The binder covers a largely hydrophobic surface of a putative pre-16S rRNA nuclease from Hippea, formed by helices near the end of the target chain and a neighboring loop and strand. Charged residues line its edges. The binder is a helical minibinder of 72 residues that presents mainly its first two helices to this surface. All structures here come from a model, and the effects on binding are predicted from those structures, not measured.

Target sequence: MRILGIDYGTKKIGIAISDETNTIALPHGVIDTDGEYLDKIKEIVKKNKITRIVVGMPITLKGEKGKRALETEDFINELACKIENIEIVEWDERLSTRFSERILNKANVKGRKNKKKVIDKIAATFILQGYLDSLI

Starting binder: MSRKFRLKKRALIRQLSKPELSDDEKFVLYLAAVILEEDARRNGEYEDFRRLIRRLRRSREYREMLRFVNSL

Predicted structure:
């Protein structure tokens, strides 16, 4: 049984899935935020025997919920209605952002623009990895 | 070595041993290894992860991914 990580956006939704021991987050894919994304997520949940979904919550560095956070909350409510018997966990993205920058510096990814592009590509994976690290 | 580090090390090695890793999976596993190297340094287990990290950094797949990322 595995854990799913989600980076919700109004155009794209990033998906990550844990390994079979729920220890390492792996990228799974990106889906469009179209009229079918809830059904696509439901199919991913079924196919991969997902028992928990972790959704990144975009909270400002001052700890406030802006427009993105409210949109993410609406997404979470829709997801909970669409998929029965699933635990949905919100994960504070502030911690994932600082974590990501530390990792990218150690990995020799240079420059703010390049770091941003890598984060955008694998953001769901970083969200999920932060959550998995909190469990062990 | 703490239990947490042993579990993550074991999981990382098992994932790296899979035969058909995508470029994104290799990159994410490299990033995970970098984190474990730093944590191992703090806990005195640095030598085991340093050898693994050096091997990953020398891989053609990692170098190509890093070059691609830095060229964006």
């Amino acid at each position: 049984m595995r854990i799913l990580g989600i980076d919700y956006g109004t155009k794209k939704i990033g998906i990550a899935i844990s390994d079979e021991t729920n220890t390492i987050a792996l990228p799974h894919g990106v889906i469009d935020t179209d009229g079918e994304y809830l059904d696509k997520i439901k199919e991913i949940v079924k196919k991969n025997k997902i028992t928990r979904i972790v959704v990144g919550m975009p909270i400002t560095l001052k700890g406030e919920k802006g427009k993105r956070a409210l949109e993410t909350e609406d997404f979470i409510n829709e997801l909970a209605c669409k998929i029965e018997n699933i635990e949905i966990v919100e994960w504070d993205e502030r911690l994932s952002t600082r974590f990501s920058e530390r990792i990218l510096n150690k990995a020799n990814v240079k420059g703010r623009k390049n770091k941003k592009k890598v984060i955008d590509k694998i953001a769901a994976t970083f969200i999920l990895q932060g959550y998995l690290d909190s469990l062990i | 070595m703490s239990r947490k580090f042993r579990l993550k090390k074991r999981a990382l090695i098992r994932q790296l041993s899979k035969p058909e890793l995508s470029d994104d999976e290799k990159f994410v596993l490299y990033l995970a290894a970098v984190i474990l190297e730093e944590d191992a340094r703090r806990n005195g287990e640095y030598e085991d992860f340093r050898r693994l990290i050096r091997r990953l950094r020398r891989s053609r797949e990692y170098r190509e991914m890093l070059r691609f990322v830095n060229s964006l």

Each mutant is built on the parent, meaning the best design so far, and is compared with it. Mutated residues always belong to the binder, and the residues they contact belong to the target.

The first mutant is K18->R + E25->W. K18, in a loop, only grazes the target's E20, while E25 on helix 2 packs against P27. The pair is predicted to be deleterious. The model cannot place this mutant with confidence, so its contacts are unknown. Tryptophan may be too bulky beside P27, but the two mutations cannot be judged separately.

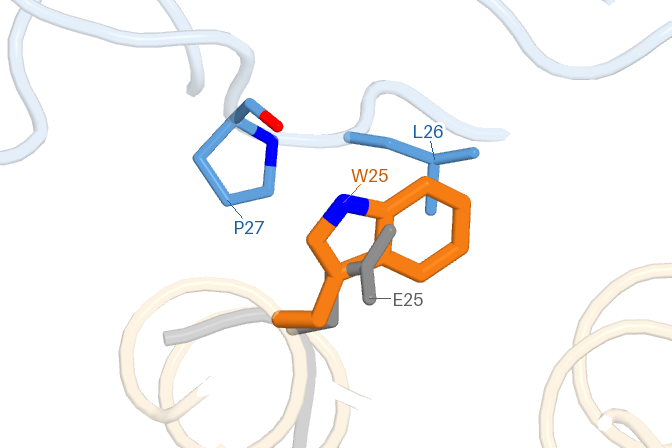
E25->W beside target L26 and P27, with the old side chain in gray, the new one in orange and target residues in blue. These views use one predicted model apiece and draw its polar contacts as dashes; the text goes by what most predictions agree on, which may be fewer bonds.

In K8->N + D24->Q + L29->I, K8 on helix 1 starts out against the target's T23 and I136, with a salt bridge to D133. On helix 2, D24 rests on P27 and pairs with K121, and L29 brushes I24 and L26. This mutant is less likely to bind, by the model, and has no reliable pose. Removing the charges behind both salt bridges is a plausible cause.

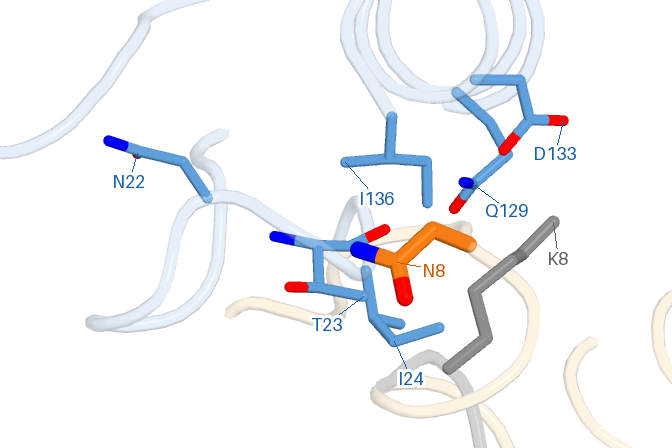
K8->N, laid onto the parent's pose, with target T23, I24, D133 and I136.

K4->W + I35->F + L72->Q spans the length of the binder. K4 packs on the target's I136 and hydrogen-bonds to its backbone, I35 lies on F99 and I103, and the terminal L72 meets K117 through packing and a backbone hydrogen bond. The prediction is neutral. W4 packs on T23, D133 and I136 and hydrogen-bonds to D133, F35 keeps the same partners, and Q72 loses K117. Small gains and losses may cancel.

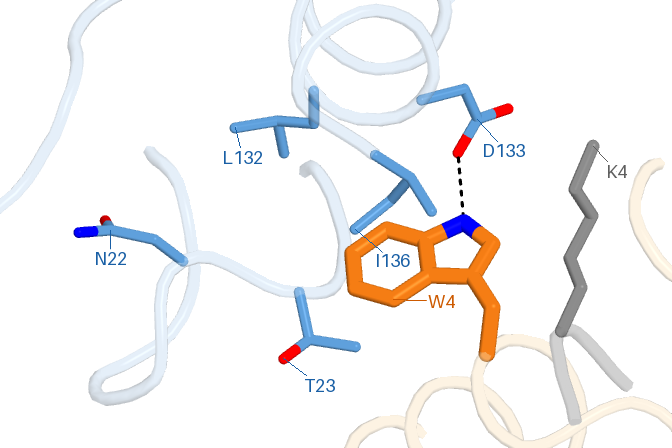
K4->W near target T23, D133 and I136.

V28->I + L29->V + L72->K alters V28, which sits on the target's P27 and T125, along with the lightly engaged L29 and the K117 contact of L72. It comes out behind in the prediction, with no dependable pose. Position 28 may have little room for an extra carbon, or the new lysine may be repelled by target K117.

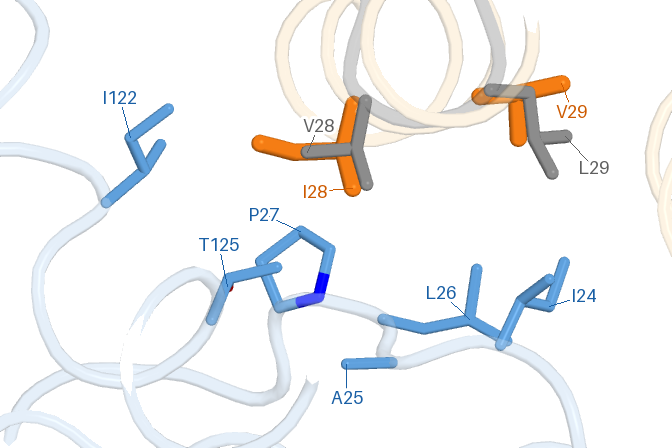
V28->I and L29->V with target I24, L26, P27, I122 and T125.

R42->I replaces a helix 2 residue that has no lasting contact with the target. It is predicted to be neutral. The isoleucine makes no steady contact either, as expected outside the interface.

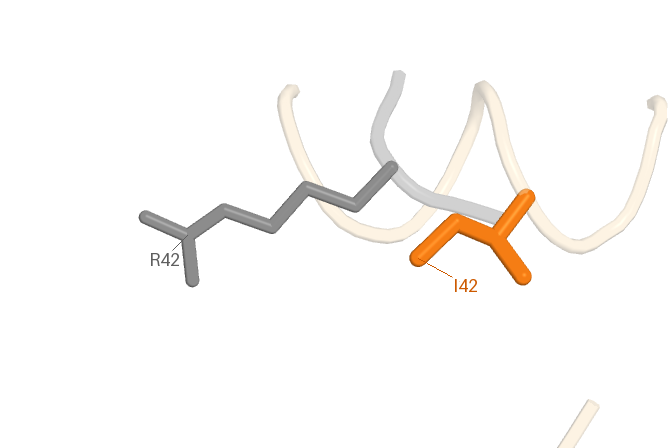
R42->I, with the parent laid onto the new pose and no target residue close enough to draw.

K4->E + L7->S changes K4, with its hold on target I136, and L7, which just reaches T23. The predicted stability of the complex is about the same. E4 still packs on I136 without the hydrogen bond, S7 stays marginal, and the binder's K8 slips off I136. This parent seems to depend little on the charge at position 4.

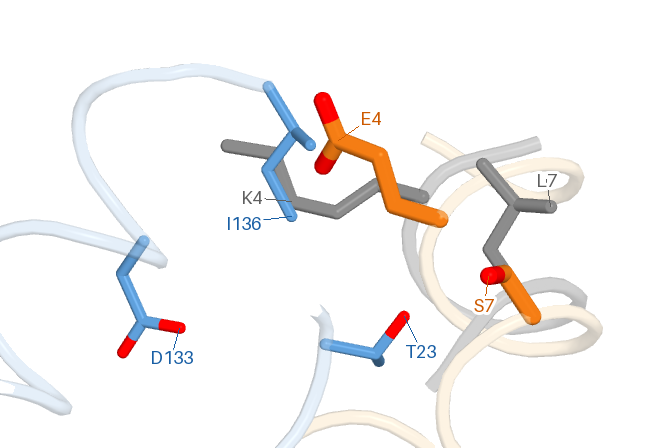
K4->E and L7->S with target T23, D133 and I136.

In R14->D + R57->Q + V69->F, R14 on helix 1 forms salt bridges with the target's D19 and E20, R57 on helix 3 has no steady partner, and V69 on helix 4 touches V109. The mutant comes out level with the parent. D14 loses the salt bridges, F69 packs on V118, and the binder's Q15 picks up D19. Either those bridges are worth little or the new packing offsets them.

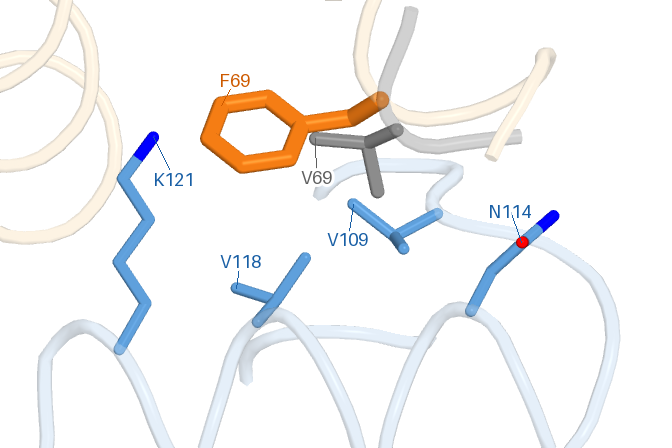
V69->F among target V109, N114, V118 and K121.

L31->M lies in the middle of helix 2, where the leucine packs on the target's I103, L104 and F126. It is predicted to stabilize the complex greatly, and this mutant becomes the parent. M31 keeps I103 and F126 and reaches I122 in place of L104. Elsewhere, binder L12 gains target I24, D24 packs on K121 and E38 pairs with R102, while V69 leaves V109. The flexible, unbranched methionine probably fits this hydrophobic patch better and lets the helices settle.

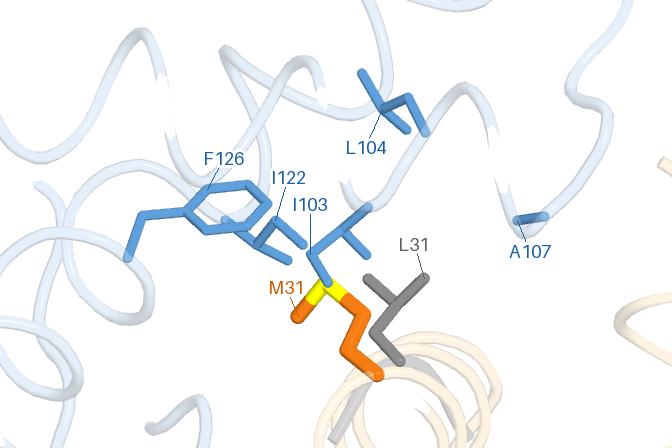
L31->M with target I103, L104, A107, I122 and F126.

Next comes K8->F + Y30->W + A32->R. In this parent K8 packs on the target's T23 and pairs with D133, Y30 rests on A107, and A32 scarcely reaches I24. The combination comes out far ahead in the prediction, and all three mutations are carried forward. F8 trades the salt bridge for packing across T23, I24 and I136, W30 covers K106 as well as A107, and R32 lies against Q129. Binder V28 also gains I122, and L72 gains V109. Wider burial of nonpolar surface is the likely reason, though no single mutation can be credited.

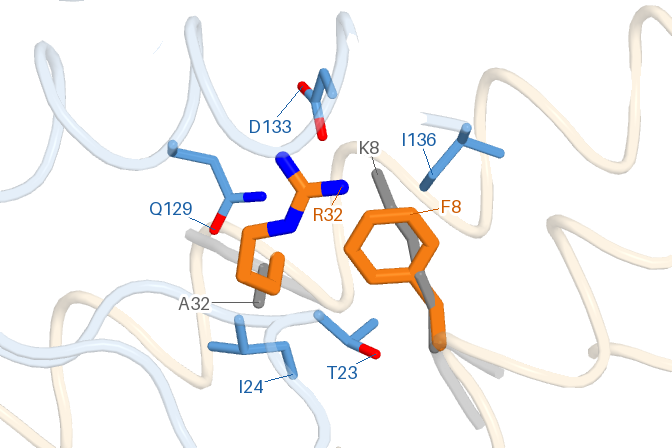
K8->F and A32->R with target T23, I24, Q129, D133 and I136.

R32->A + I35->K removes the arginine lying on target Q129 and the isoleucine on F99 and I103. The predicted effect is neutral. A32 packs on I24, while K35 keeps F99, leaves I103 and forms a salt bridge with D133. The binder's E38 loses its bridge to K106, and L29 its contact with L26. R32 appears dispensable, at least with K35 there to compensate.

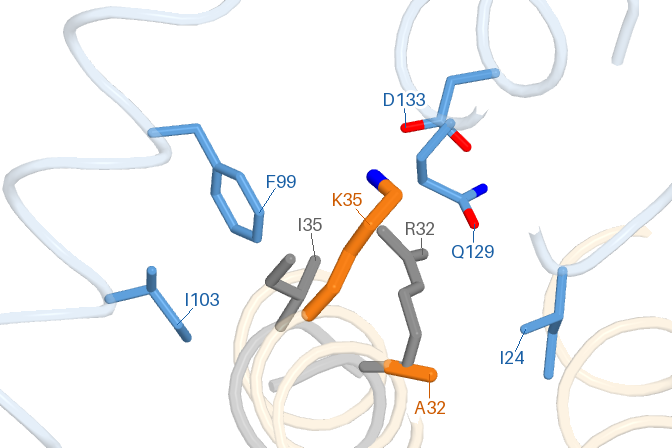
I35->K and R32->A with target I24, F99, I103, Q129 and D133.

F8->Y + V28->L slightly enlarges F8, on the target's T23, I24 and I136, and V28, on P27, I122 and T125. The model finds this mutant far less likely to bind. Y8 hydrogen-bonds to D133 and keeps T23 but loses I24 and I136. L28 retains the valine's partners, and binder R32 leaves Q129. The hydroxyl may draw the ring away from its hydrophobic seat, although crowding by L28 could also contribute.

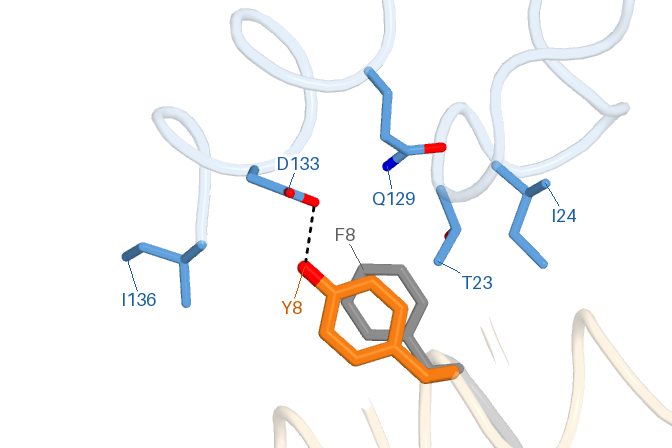
F8->Y with target T23, I24, Q129, D133 and I136.

F27->T + V28->Y + L29->F rewrites a stretch of helix 2. F27 packs on the target's L104, V118 and I122, V28 on P27, I122 and T125, and L29 on L26. These mutations are predicted to destabilize the complex severely. T27 only grazes V118, Y28 spreads over A25, P27, T125 and F126 with a hydrogen bond to Q129, and F29 adds I24. On helix 1, F8 loses T23 and I136, and L12 loses I24. Threonine probably leaves a hydrophobic gap, while the new rings may push helix 1 away.

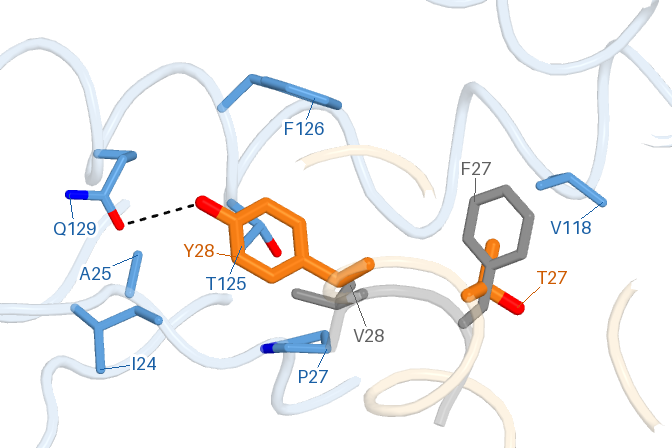
V28->Y and F27->T with target A25, P27, V118, T125, F126 and Q129.

F8->Y + L29->A + W30->E changes the ring on the target's T23, I24 and I136, the leucine on L26, and the tryptophan on K106 and A107. The result is predicted to be strongly deleterious. Y8 again turns to D133, A29 has no steady contact, and E30 hardly meets K106. The binder shifts, and its A11, L12 and Q15 lose their packing. New polar contacts, from binder K4 to D133 and from R32 to the A25 backbone, apparently cannot repay so much lost burial.

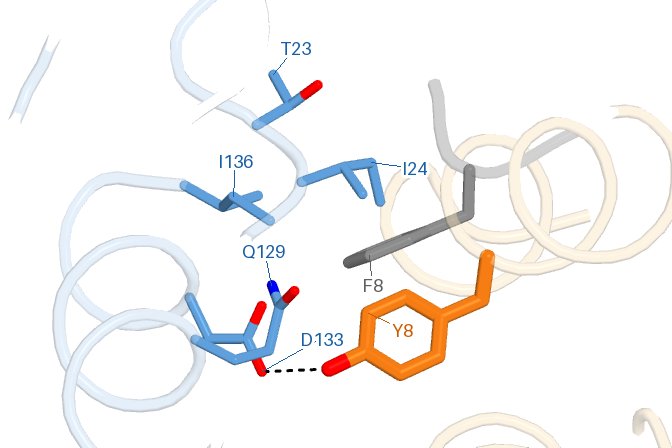
F8->Y in this triple mutant, with target T23, I24, Q129, D133 and I136.

L7->Y affects a helix 1 residue that only skims target T23. The mutant falls behind in the prediction. Y7 is just as marginal, so the contacts do not explain the loss.

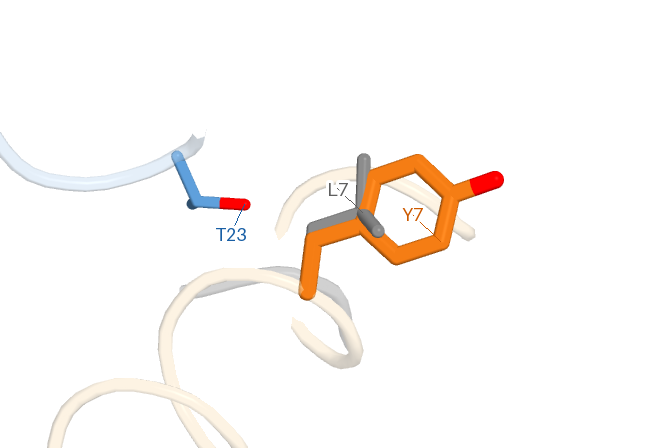
L7->Y beside target T23.

D48->E lengthens an acidic residue on helix 3 with no steady target partner. It is predicted to be neutral, and the glutamate likewise stays clear of the interface.

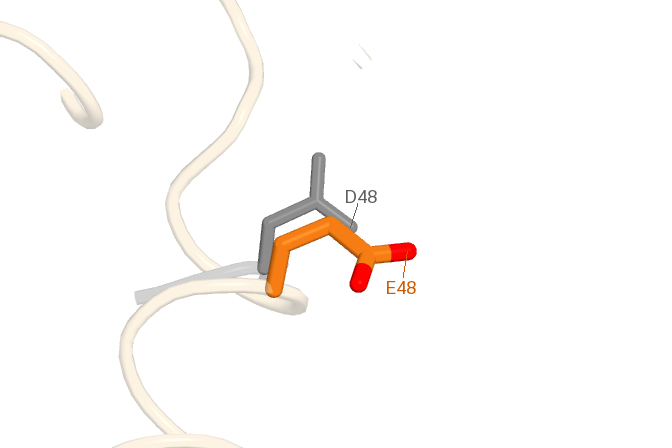
D48->E, with no target residue close enough to draw.

K4->R + D48->E combines that mutation with a change at K4, which here just packs on target I136. The pair is predicted to be beneficial and gives the new parent. R4 keeps I136 and adds a salt bridge to D133. Since D48->E is neutral alone, the arginine is the likely source of the gain. Its long side chain may supply the positive partner that D133 lost with K8->F.

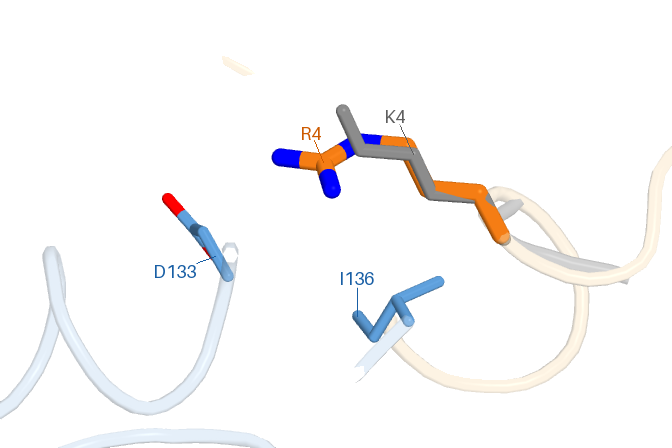
K4->R with target D133 and I136.

R4->Q removes the charge paired with target D133 and shortens the side chain lying on I136. It is predicted to destabilize the complex. Q4 has no steady contact and the pose shifts. Binder R3 hydrogen-bonds to the backbone of D133 and I136 and L7 packs on D133, but F8 loses T23, I24 and I136. In this parent, R4 seems to help hold helix 1 where F8 can pack.

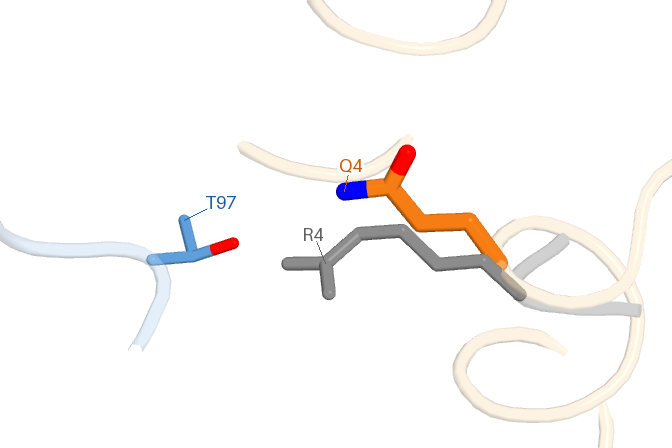
R4->Q, with the parent laid onto the new pose and target T97 drawn.

The best design overall carries K4->R + K8->F + Y30->W + L31->M + A32->R + D48->E. It comes out far ahead of the starting binder in the prediction, with a confidently modelled interface.

Final binder: MSRRFRLFKRALIRQLSKPELSDDEKFVLWMRAVILEEDARRNGEYEEFRRLIRRLRRSREYREMLRFVNSL

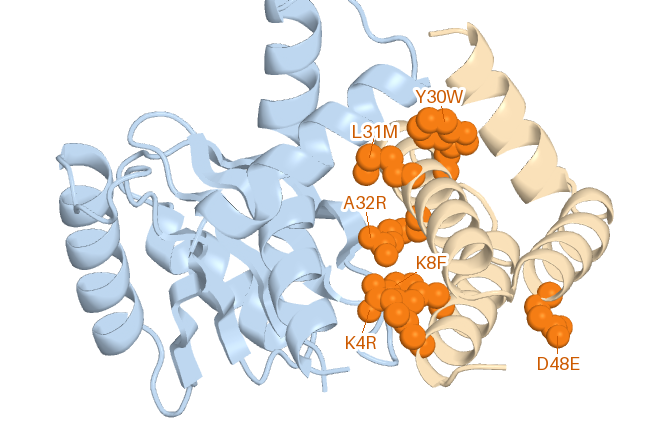
The final complex, with the target in pale blue, the binder in pale orange and side chains that differ from the start as orange spheres.

On this target, the predictions favor a closely fitted hydrophobic face on binder helix 2. Methionine at 31, against target I103, I122 and F126, has the clearest support. The best design surrounds it with phenylalanine at 27 on L104, V118 and I122, a small valine at 28 on P27 and T125, and tryptophan at 30 on K106 and A107. Helix 1 does best with phenylalanine at 8 over target T23, I24 and I136, and arginine at 4 beside D133. At the edges, the acidic binder residues D24 and E38 complement target K121, R102 and K106, while positions 32, 35, 42 and 48 tolerate the substitutions tried.

The predictions disfavor tyrosine at 7 and glutamine in place of R4. They also go against every mutant with tyrosine at 8, a larger residue at 28, or a small polar or acidic residue replacing the ring at 27 or 30, although those mutations only appear alongside others. Designs that gain a hydrogen bond at the expense of this hydrophobic packing fare poorly in the model.